Student: The target is ribosomal RNA large subunit methyltransferase H, from the Terrabacteria group.

Target sequence: MKIKIICVGYLKQKPLNDLIADYKKQIKDITILEIPDEKELQGMKKEGEQILNKISKDEYVIALAIEGKKMTSEAFASVLDKVTTFQTPQITFIIGGSFGLSDEVKERSNMLLSFSDFTFPHQLMRLMLIEQIYRAISILKNHPYHK

Starting binder sequence: GLDEEEVVRALKEETRLLAEEFLEFHAGVPDKRLYLYVFAEVQIDDIRENLERLLREMYGPDSENAEENEAFINRVIERMEAFLEELIEELLAQ

Predicted structure:
């Protein structure tokens, strides 16, 4: 299982960076790529082009979007397991910037995922995602992290 | 102009809901205080950026009101920082 996370924006808070780094150390074969965020809505197309340039044809792409599917941690773990067992070893997650994701990125995505009906700051979405990835791996290994 | 009391009231309401959802989303993590501290720092930055955007839309980027708008933002942020300190302790006490 190879995990790539493509995020729009750079993290500014050291405690957030440190906490994400701790999870990253515990996940085998994970890469986090940052794309510069744009200040205006029109820049969302440029962000989308930069995101798509980081994705090869054979990757399974999960984009975070509020209109996406909600799942339990168990269902999410099952998706990761099935995709990496039967389709491709490379799963790529996308977290958009303040204006969301372009239509082109959503069209490229194999799945849209939603964590909540609430709109969280996008920097927090990165922590929320990596914690759920770690939790999913723990479920697949029967480790007690997920009670 | 923006009504400072209504802005702060709405932000407190939204922030409490987000903090509660964030803590529930991360149920079972070993250091809840660290998670809430991280939430608070990110939330404060997000509030500042949103207020800056809103006031720029209302008055334009080179407004005569730039000093007043910055002062308004700083007062709101100070009040939200105090609120978040109280909220974190309230949530950890549950």
């Amino acid at each position: 299982m190879k995990i790539k996370i493509i995020c729009v924006g750079y993290l500014k808070q050291k405690p957030l960076n440190d906490l994400i780094a701790d999870y990253k150390k515990q996940i085998k074969d994970i890469t986090i790529l940052e794309i510069p965020d744009e200040k205006e809505l029109q820049g969302m197309k440029k962000e989308g082009e930069q995101i798509l340039n980081k994705i090869s044809k054979d990757e399974y792409v999960i984009a975070l979007a509020i209109e996406g599917k909600k799942m339990t941690s168990e269902a999410f773990a099952s998706v990761l397991d099935k995709v990496t067992t039967f389709q491709t070893p490379q799963i790529t997650f996308i977290i958009g910037g303040s204006f969301g994701l372009s239509d082109e990125v959503k069209e490229r995505s194999n799945m849209l995922l939603s964590f909540s009906d609430f709109t969280f700051p996008h920097q927090l979405m990165r922590l929320m995602l990596i914690e759920q990835i770690y939790r999913a791996i723990s479920i697949l290994k029967n480790h007690p992290y997920h009670k | 102009g923006l009504d400072e009391e209504e802005v702060v009231r709405a932000l407190k309401e939204e922030t409490r809901l987000l903090a509660e959802e964030f803590l529930e989303f991360h149920a079972g993590v070993p250091d809840k205080r660290l998670y809430l501290y991280v939430f608070a720092e990110v939330q404060i930055d997000d509030i500042r950026e949103n207020l800056e955007r809103l006031l720029r839309e209302m008055y334009g980027p080179d407004s005569e009101n730039a000093e007043e708008n910055e002062a308004f933002i700083n007062r709101v942020i100070e009040r939200m920082e105090a609120f978040l300190e109280e909220l974190i302790e309230e949530l950890l006490a549950q």

Tutor: The structures and binding changes all come from a prediction model and its scoring of the interface, not from experiments.

Student: What does E21D+F22R do to the binder?

Tutor: In the first helix, E21 hydrogen-bonds to target S116 and lies against F118 and F120, while F22 meets target F120, L124 and M128. The variant is far inferior by the score, and the model cannot place it reliably. Putting a charge among nonpolar side chains is a plausible cause, though the mutations are not separated here.

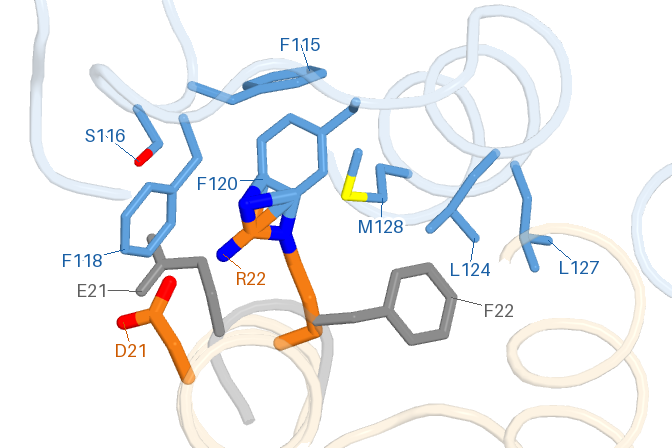
Binder mutations E21D+F22R near target S116, F118, F120, L124 and M128, with old side chains gray, new ones orange and target residues blue. Each close-up shows one of several predicted models, with close polar atoms joined by dashes; the discussion ignores those that don't recur across predictions.

Student: And F25D+E49L?

Tutor: Binder F25 rests on target F115, M128 and Q132, and E49, in the second helix, forms a salt bridge with target K12. The pair is predicted to impair binding severely, again leaving the pose uncertain. A small, charged aspartate probably suits the ring's largely greasy site poorly, but removing the salt bridge could also contribute.

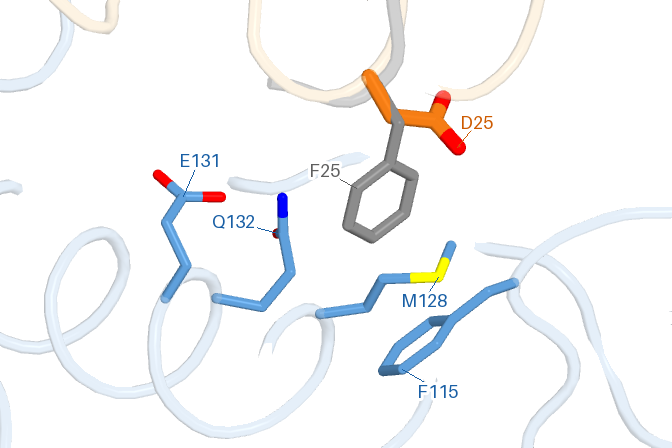
F25D near target F115, M128, E131 and Q132, with the variant laid onto the earlier design's pose.

Student: How about L17R+Q43L?

Tutor: Binder L17 leans on target F118, and Q43 only grazes target P121. The variant is level with the baseline in silico. R17 still reaches F118, perhaps using the nonpolar stretch of its side chain, and L43 settles against P121 with no overall gain. We stay with the starting design.

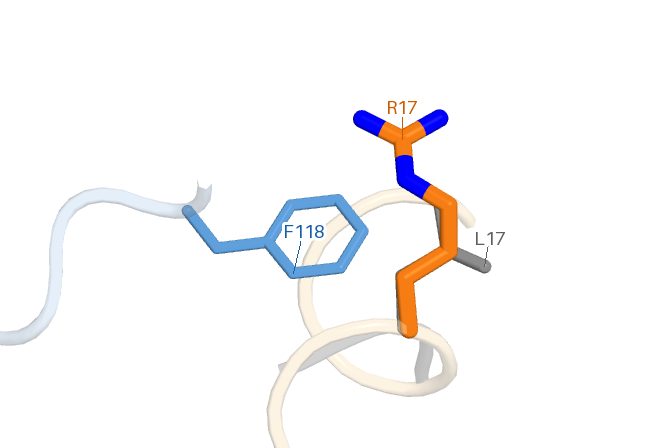
L17R beside target F118.

Student: What about L17Q+E41F?

Tutor: Along with L17 at target F118, this changes binder E41, which lies against target Q13 and P15. It underperforms in silico. Q17 keeps the F118 contact, while F41 touches P15 but not Q13. A bulky ring may fit badly there, although either mutation could be responsible.

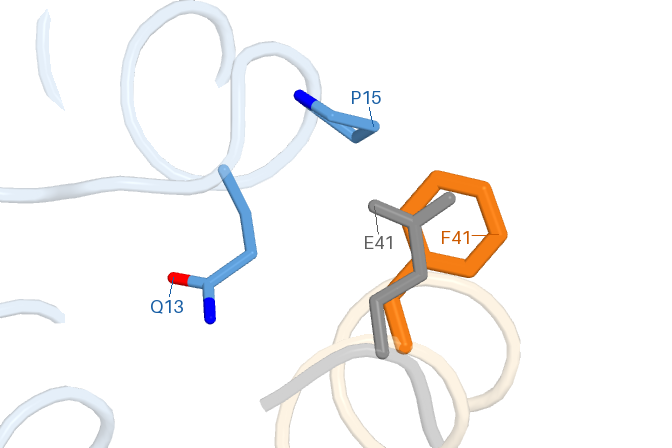
E41F beside target Q13 and P15.

Student: What happens with E21D+L34G?

Tutor: Binder E21 has its hydrogen bond to target S116, and L34, in the second helix, just brushes target L19. The variant is inferior by the score. D21 retains the bond and still meets F118 and F120, whereas G34 has no stable contact. Glycine and aspartate both favor helices less than the residues they replace, so the cost may lie in the binder's own structure.

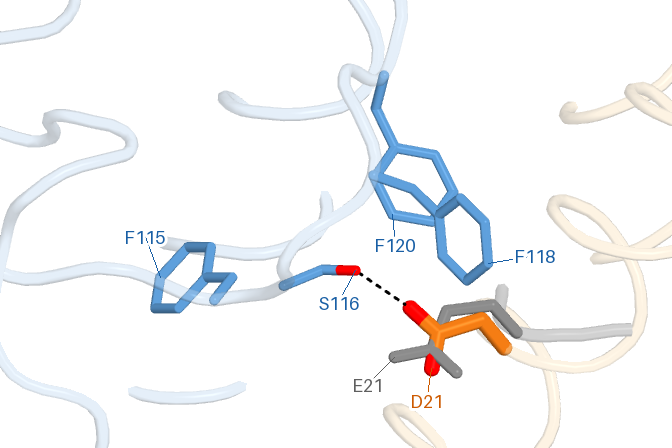
E21D near target F115, S116, F118 and F120.

Student: And E49Q alone?

Tutor: It neutralizes the binder's partner for target K12. Predicted binding is essentially unchanged, even though Q49 makes no lasting contact. The salt bridge therefore seems dispensable, which points toward F25D as the main problem in F25D+E49L.

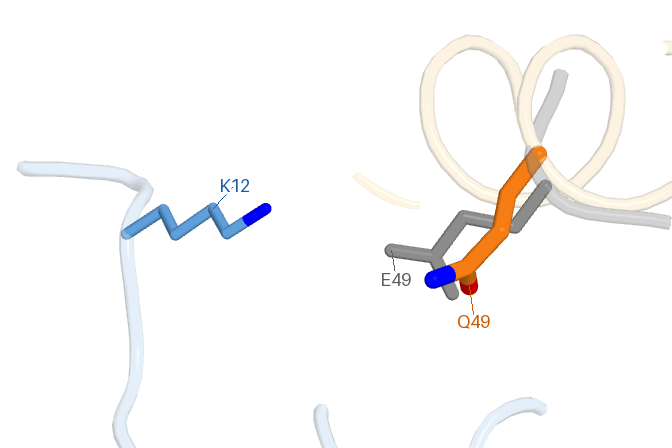
E49Q near target K12.

Student: What does D45G do?

Tutor: Binder D45, in the second helix, hydrogen-bonds to target Q13. The mutation is predicted to impair binding. G45 no longer engages the target, so the lost bond may matter, though glycine could also loosen the helix.

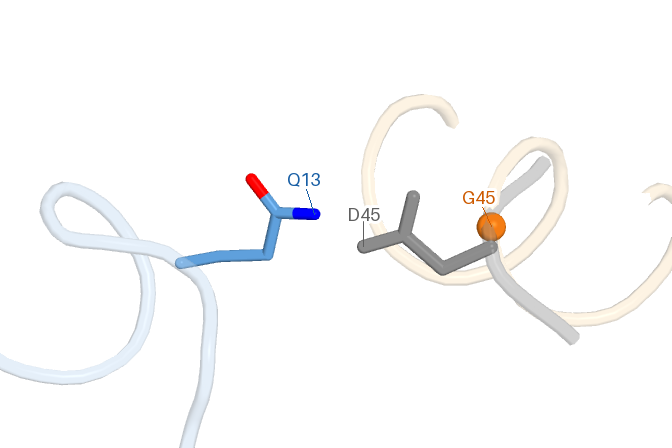
D45G near target Q13.

Student: How does E21Q+F22L fare?

Tutor: These are the binder positions facing target S116, F118, F120, L124 and M128. The variant ties with the baseline by the score. Q21 keeps only F118 and L22 only F120, while binder F25 gains a hydrogen bond to target Q132 that involves the backbone. The S116 bond appears optional, and a smaller nonpolar residue seems tolerable at 22.

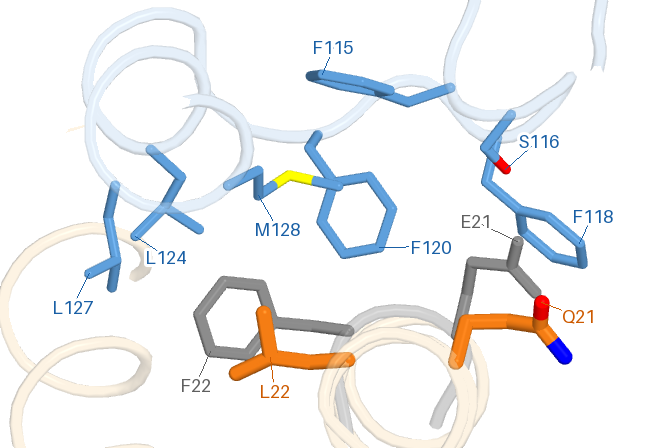
E21Q+F22L near target S116, F118, F120, L124 and M128.

Student: What about H26F?

Tutor: Binder H26, at the end of the first helix, touches target M128 and hydrogen-bonds to E131. The variant outperforms the starting design in silico and becomes the baseline. F26 lies against target L127, M128 and E131. Binder F22 loses touch with M128, and the backbone hydrogen bond between binder A27 and target R135 disappears. Covering the leucine and methionine with a nonpolar ring is apparently worth more than those polar contacts.

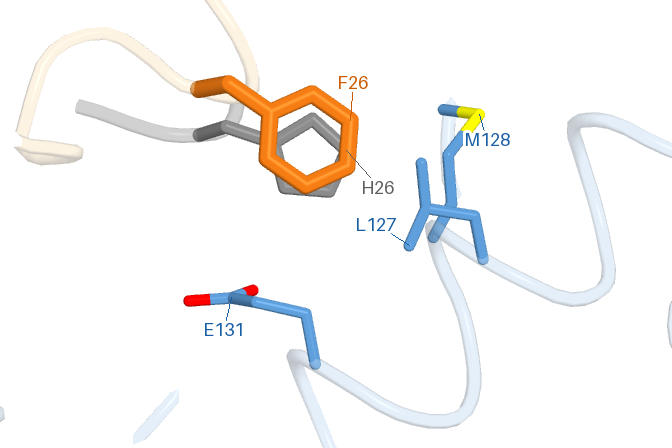
H26F beside target L127, M128 and E131.

Student: With F26 in place, what does L17Q+F22Y do?

Tutor: Binder L17 sits on target F118, and F22 now on target F120 and L124. The score shows little difference. Q17 and Y22 keep those same partners, so there seems to be room for a hydroxyl on the ring. Tolerance of Q17 here also casts suspicion on E41F in the earlier pair, although the baseline differs.

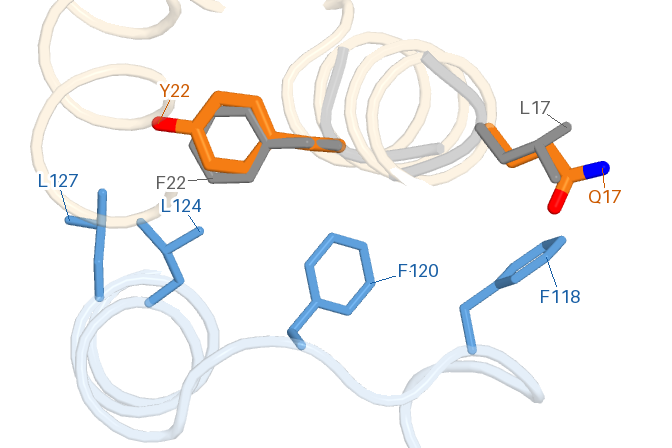
L17Q+F22Y near target F118, F120, L124 and L127.

Student: And Y35F?

Tutor: Binder Y35, in the second helix, contacts target L19 and L127 and hydrogen-bonds to Y23. The variant performs much like the baseline in silico. F35 cannot make that bond but nestles against all three residues. Elsewhere, binder V29 reaches target E131 and binder L17 leaves F118. The ring probably matters more than its hydroxyl.

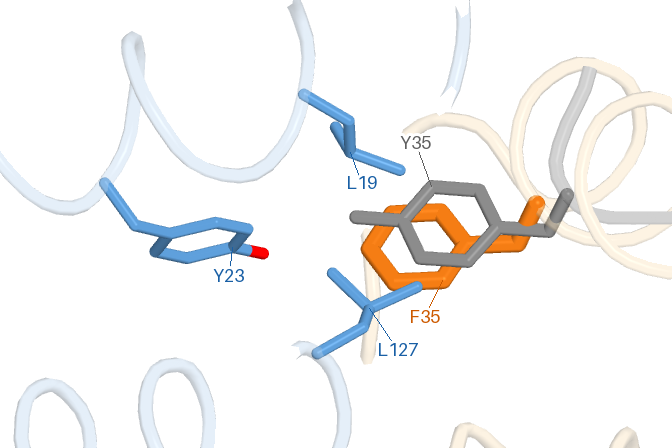
Y35F beside target L19, Y23 and L127.

Student: How about E21L+V29M?

Tutor: Binder E21 faces target S116, F118 and F120, while V29, in the loop after the first helix, hardly reaches target Y23. No real change in binding is predicted. L21 touches only F118, and M29 extends to target E131 and Y145. Binder F22 regains M128 as binder L18 loses F118. These gains and losses may simply cancel.

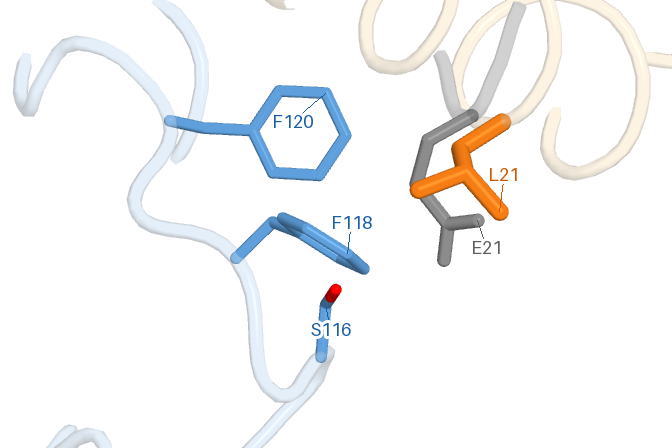
E21L near target S116, F118 and F120.

Student: What comes of E41Q+E49F?

Tutor: In this baseline, binder E41 rests on target P15 and E49 pairs with target K12. The variant is neither superior nor inferior by the score. Q41 shifts to Q13, and F49 finds target S98 and F99. The salt bridge again looks expendable, but the new aromatic contact brings no net benefit in this pair.

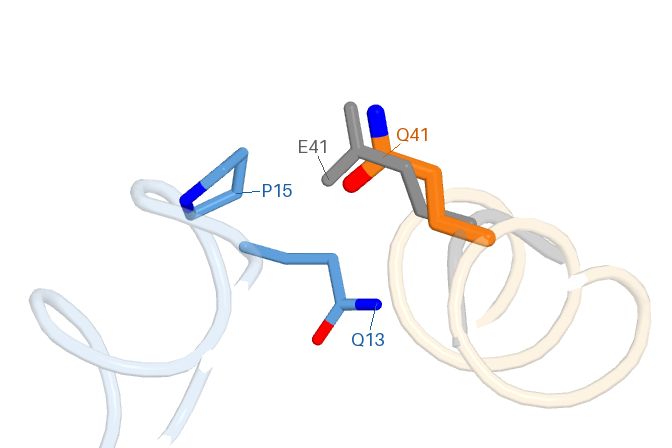
E41Q near target Q13 and P15.

Student: And F22V+F25V?

Tutor: Binder F22 covers target F120 and L124, and F25 covers target F115, M128 and Q132. This variant underperforms in silico. V22 keeps only F120 and V25 only M128. Binder F39 and V42 also lose target L124, although binder V29 picks up E131. Valines probably leave this nonpolar surface underfilled, and their branching suits helices poorly, but their individual effects are unknown.

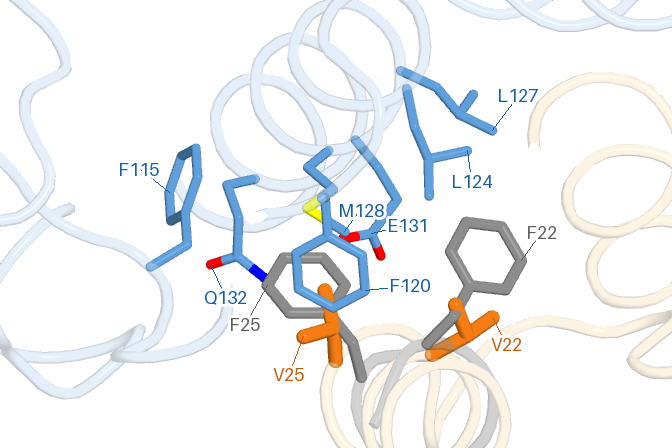
F22V+F25V near target F115, F120, L124, M128 and Q132.

Student: What does E21R do by itself?

Tutor: It reverses the charge on the binder residue bonded to target S116. Predicted binding stays about the same, with R21 touching only target F118. Neither the negative charge nor the hydrogen bond seems necessary.

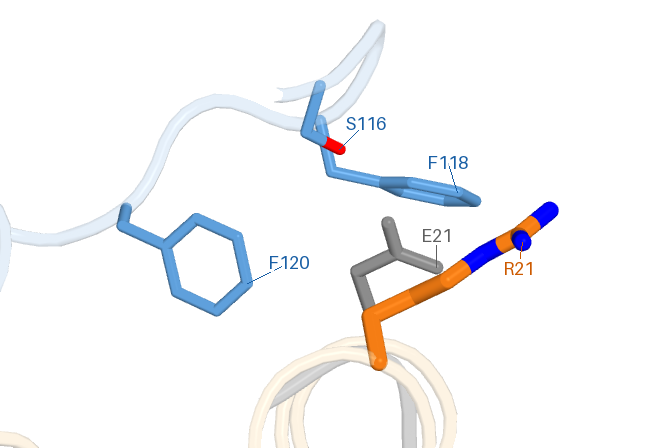
E21R near target S116, F118 and F120.

Student: What about E21A+E41L?

Tutor: Binder E21 again starts at target S116, F118 and F120, and E41 at target P15. The pair is predicted to improve binding, and it becomes the baseline. A21 touches F118, while L41 spans Q13 and P15, and binder V42 gives up Q13. Leucine may cover the proline more comfortably than a polar side chain or a rigid ring, and alanine favors helices. Neither mutation appears alone, so the credit goes to the pair.

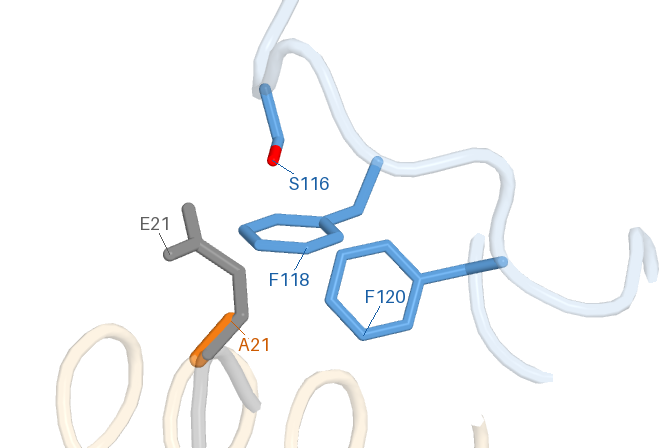
E21A near target S116, F118 and F120.

Student: And E67P?

Tutor: Binder E67 is in the third helix, with no consistent target contact. The variant matches the baseline by the score, and P67 also stays clear of the target. Proline can disrupt a helix, so a neutral interface result is no assurance about folding. The baseline stands.

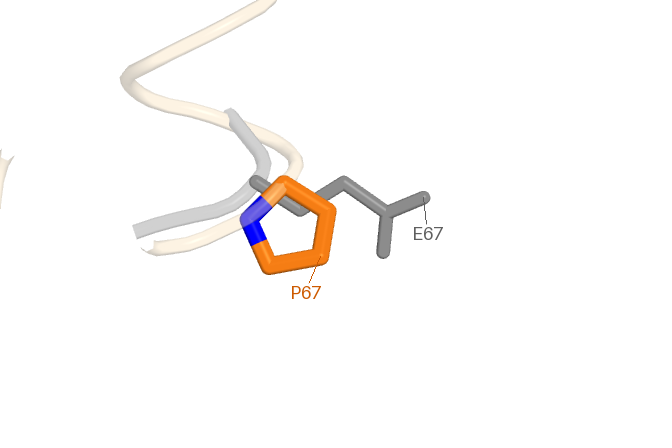
E67P, with no target residue close enough to be drawn.

Student: Which design is best overall?

Tutor: The one carrying E21A+H26F+E41L. It outperforms the starting design in silico, and its interface is confidently predicted.

Final binder sequence: GLDEEEVVRALKEETRLLAEAFLEFFAGVPDKRLYLYVFALVQIDDIRENLERLLREMYGPDSENAEENEAFINRVIERMEAFLEELIEELLAQ

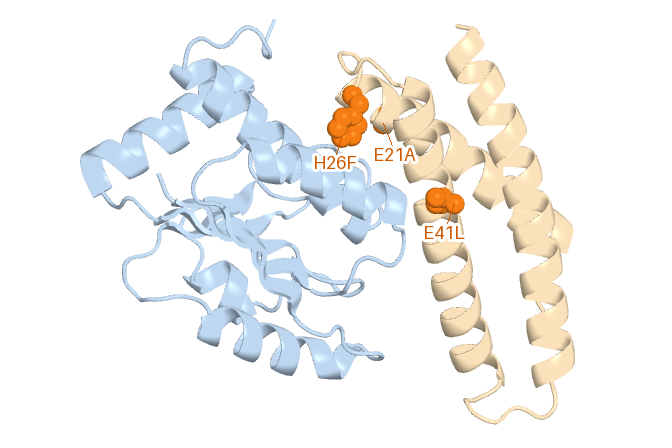
The final complex, with the target pale blue, the binder pale orange and the side chains that differ from the start as orange spheres.

Student: So what does this target want from a binder?

Tutor: The predictions favor nonpolar coverage from two helices. In the first, binder F22, F25 and F26 cover target F115, F120, L124, L127 and M128, with binder L18 alongside at target F118 and F120. Phenylalanine is preferred to histidine at 26 and is the safest choice at 25, while 22 also accepts tyrosine or leucine in the pairs examined. Positions 17 and 21 are permissive.

In the second helix, the predictions favor an aromatic ring at binder 35, against target L19, Y23 and L127, and keeping binder D45 opposite target Q13. Leucine at 41, by target Q13 and P15, is favored together with alanine at 21. Binder V38, F39 and V42 add nonpolar contacts, though their alternatives are unexplored. The polar bonds from binder 21, 35 and 49 look optional.

The predictions argue against glycine at 45 and, less certainly because they come in pairs, against charges at 22 or 25, valines at both, phenylalanine at 41 and glycine at 34.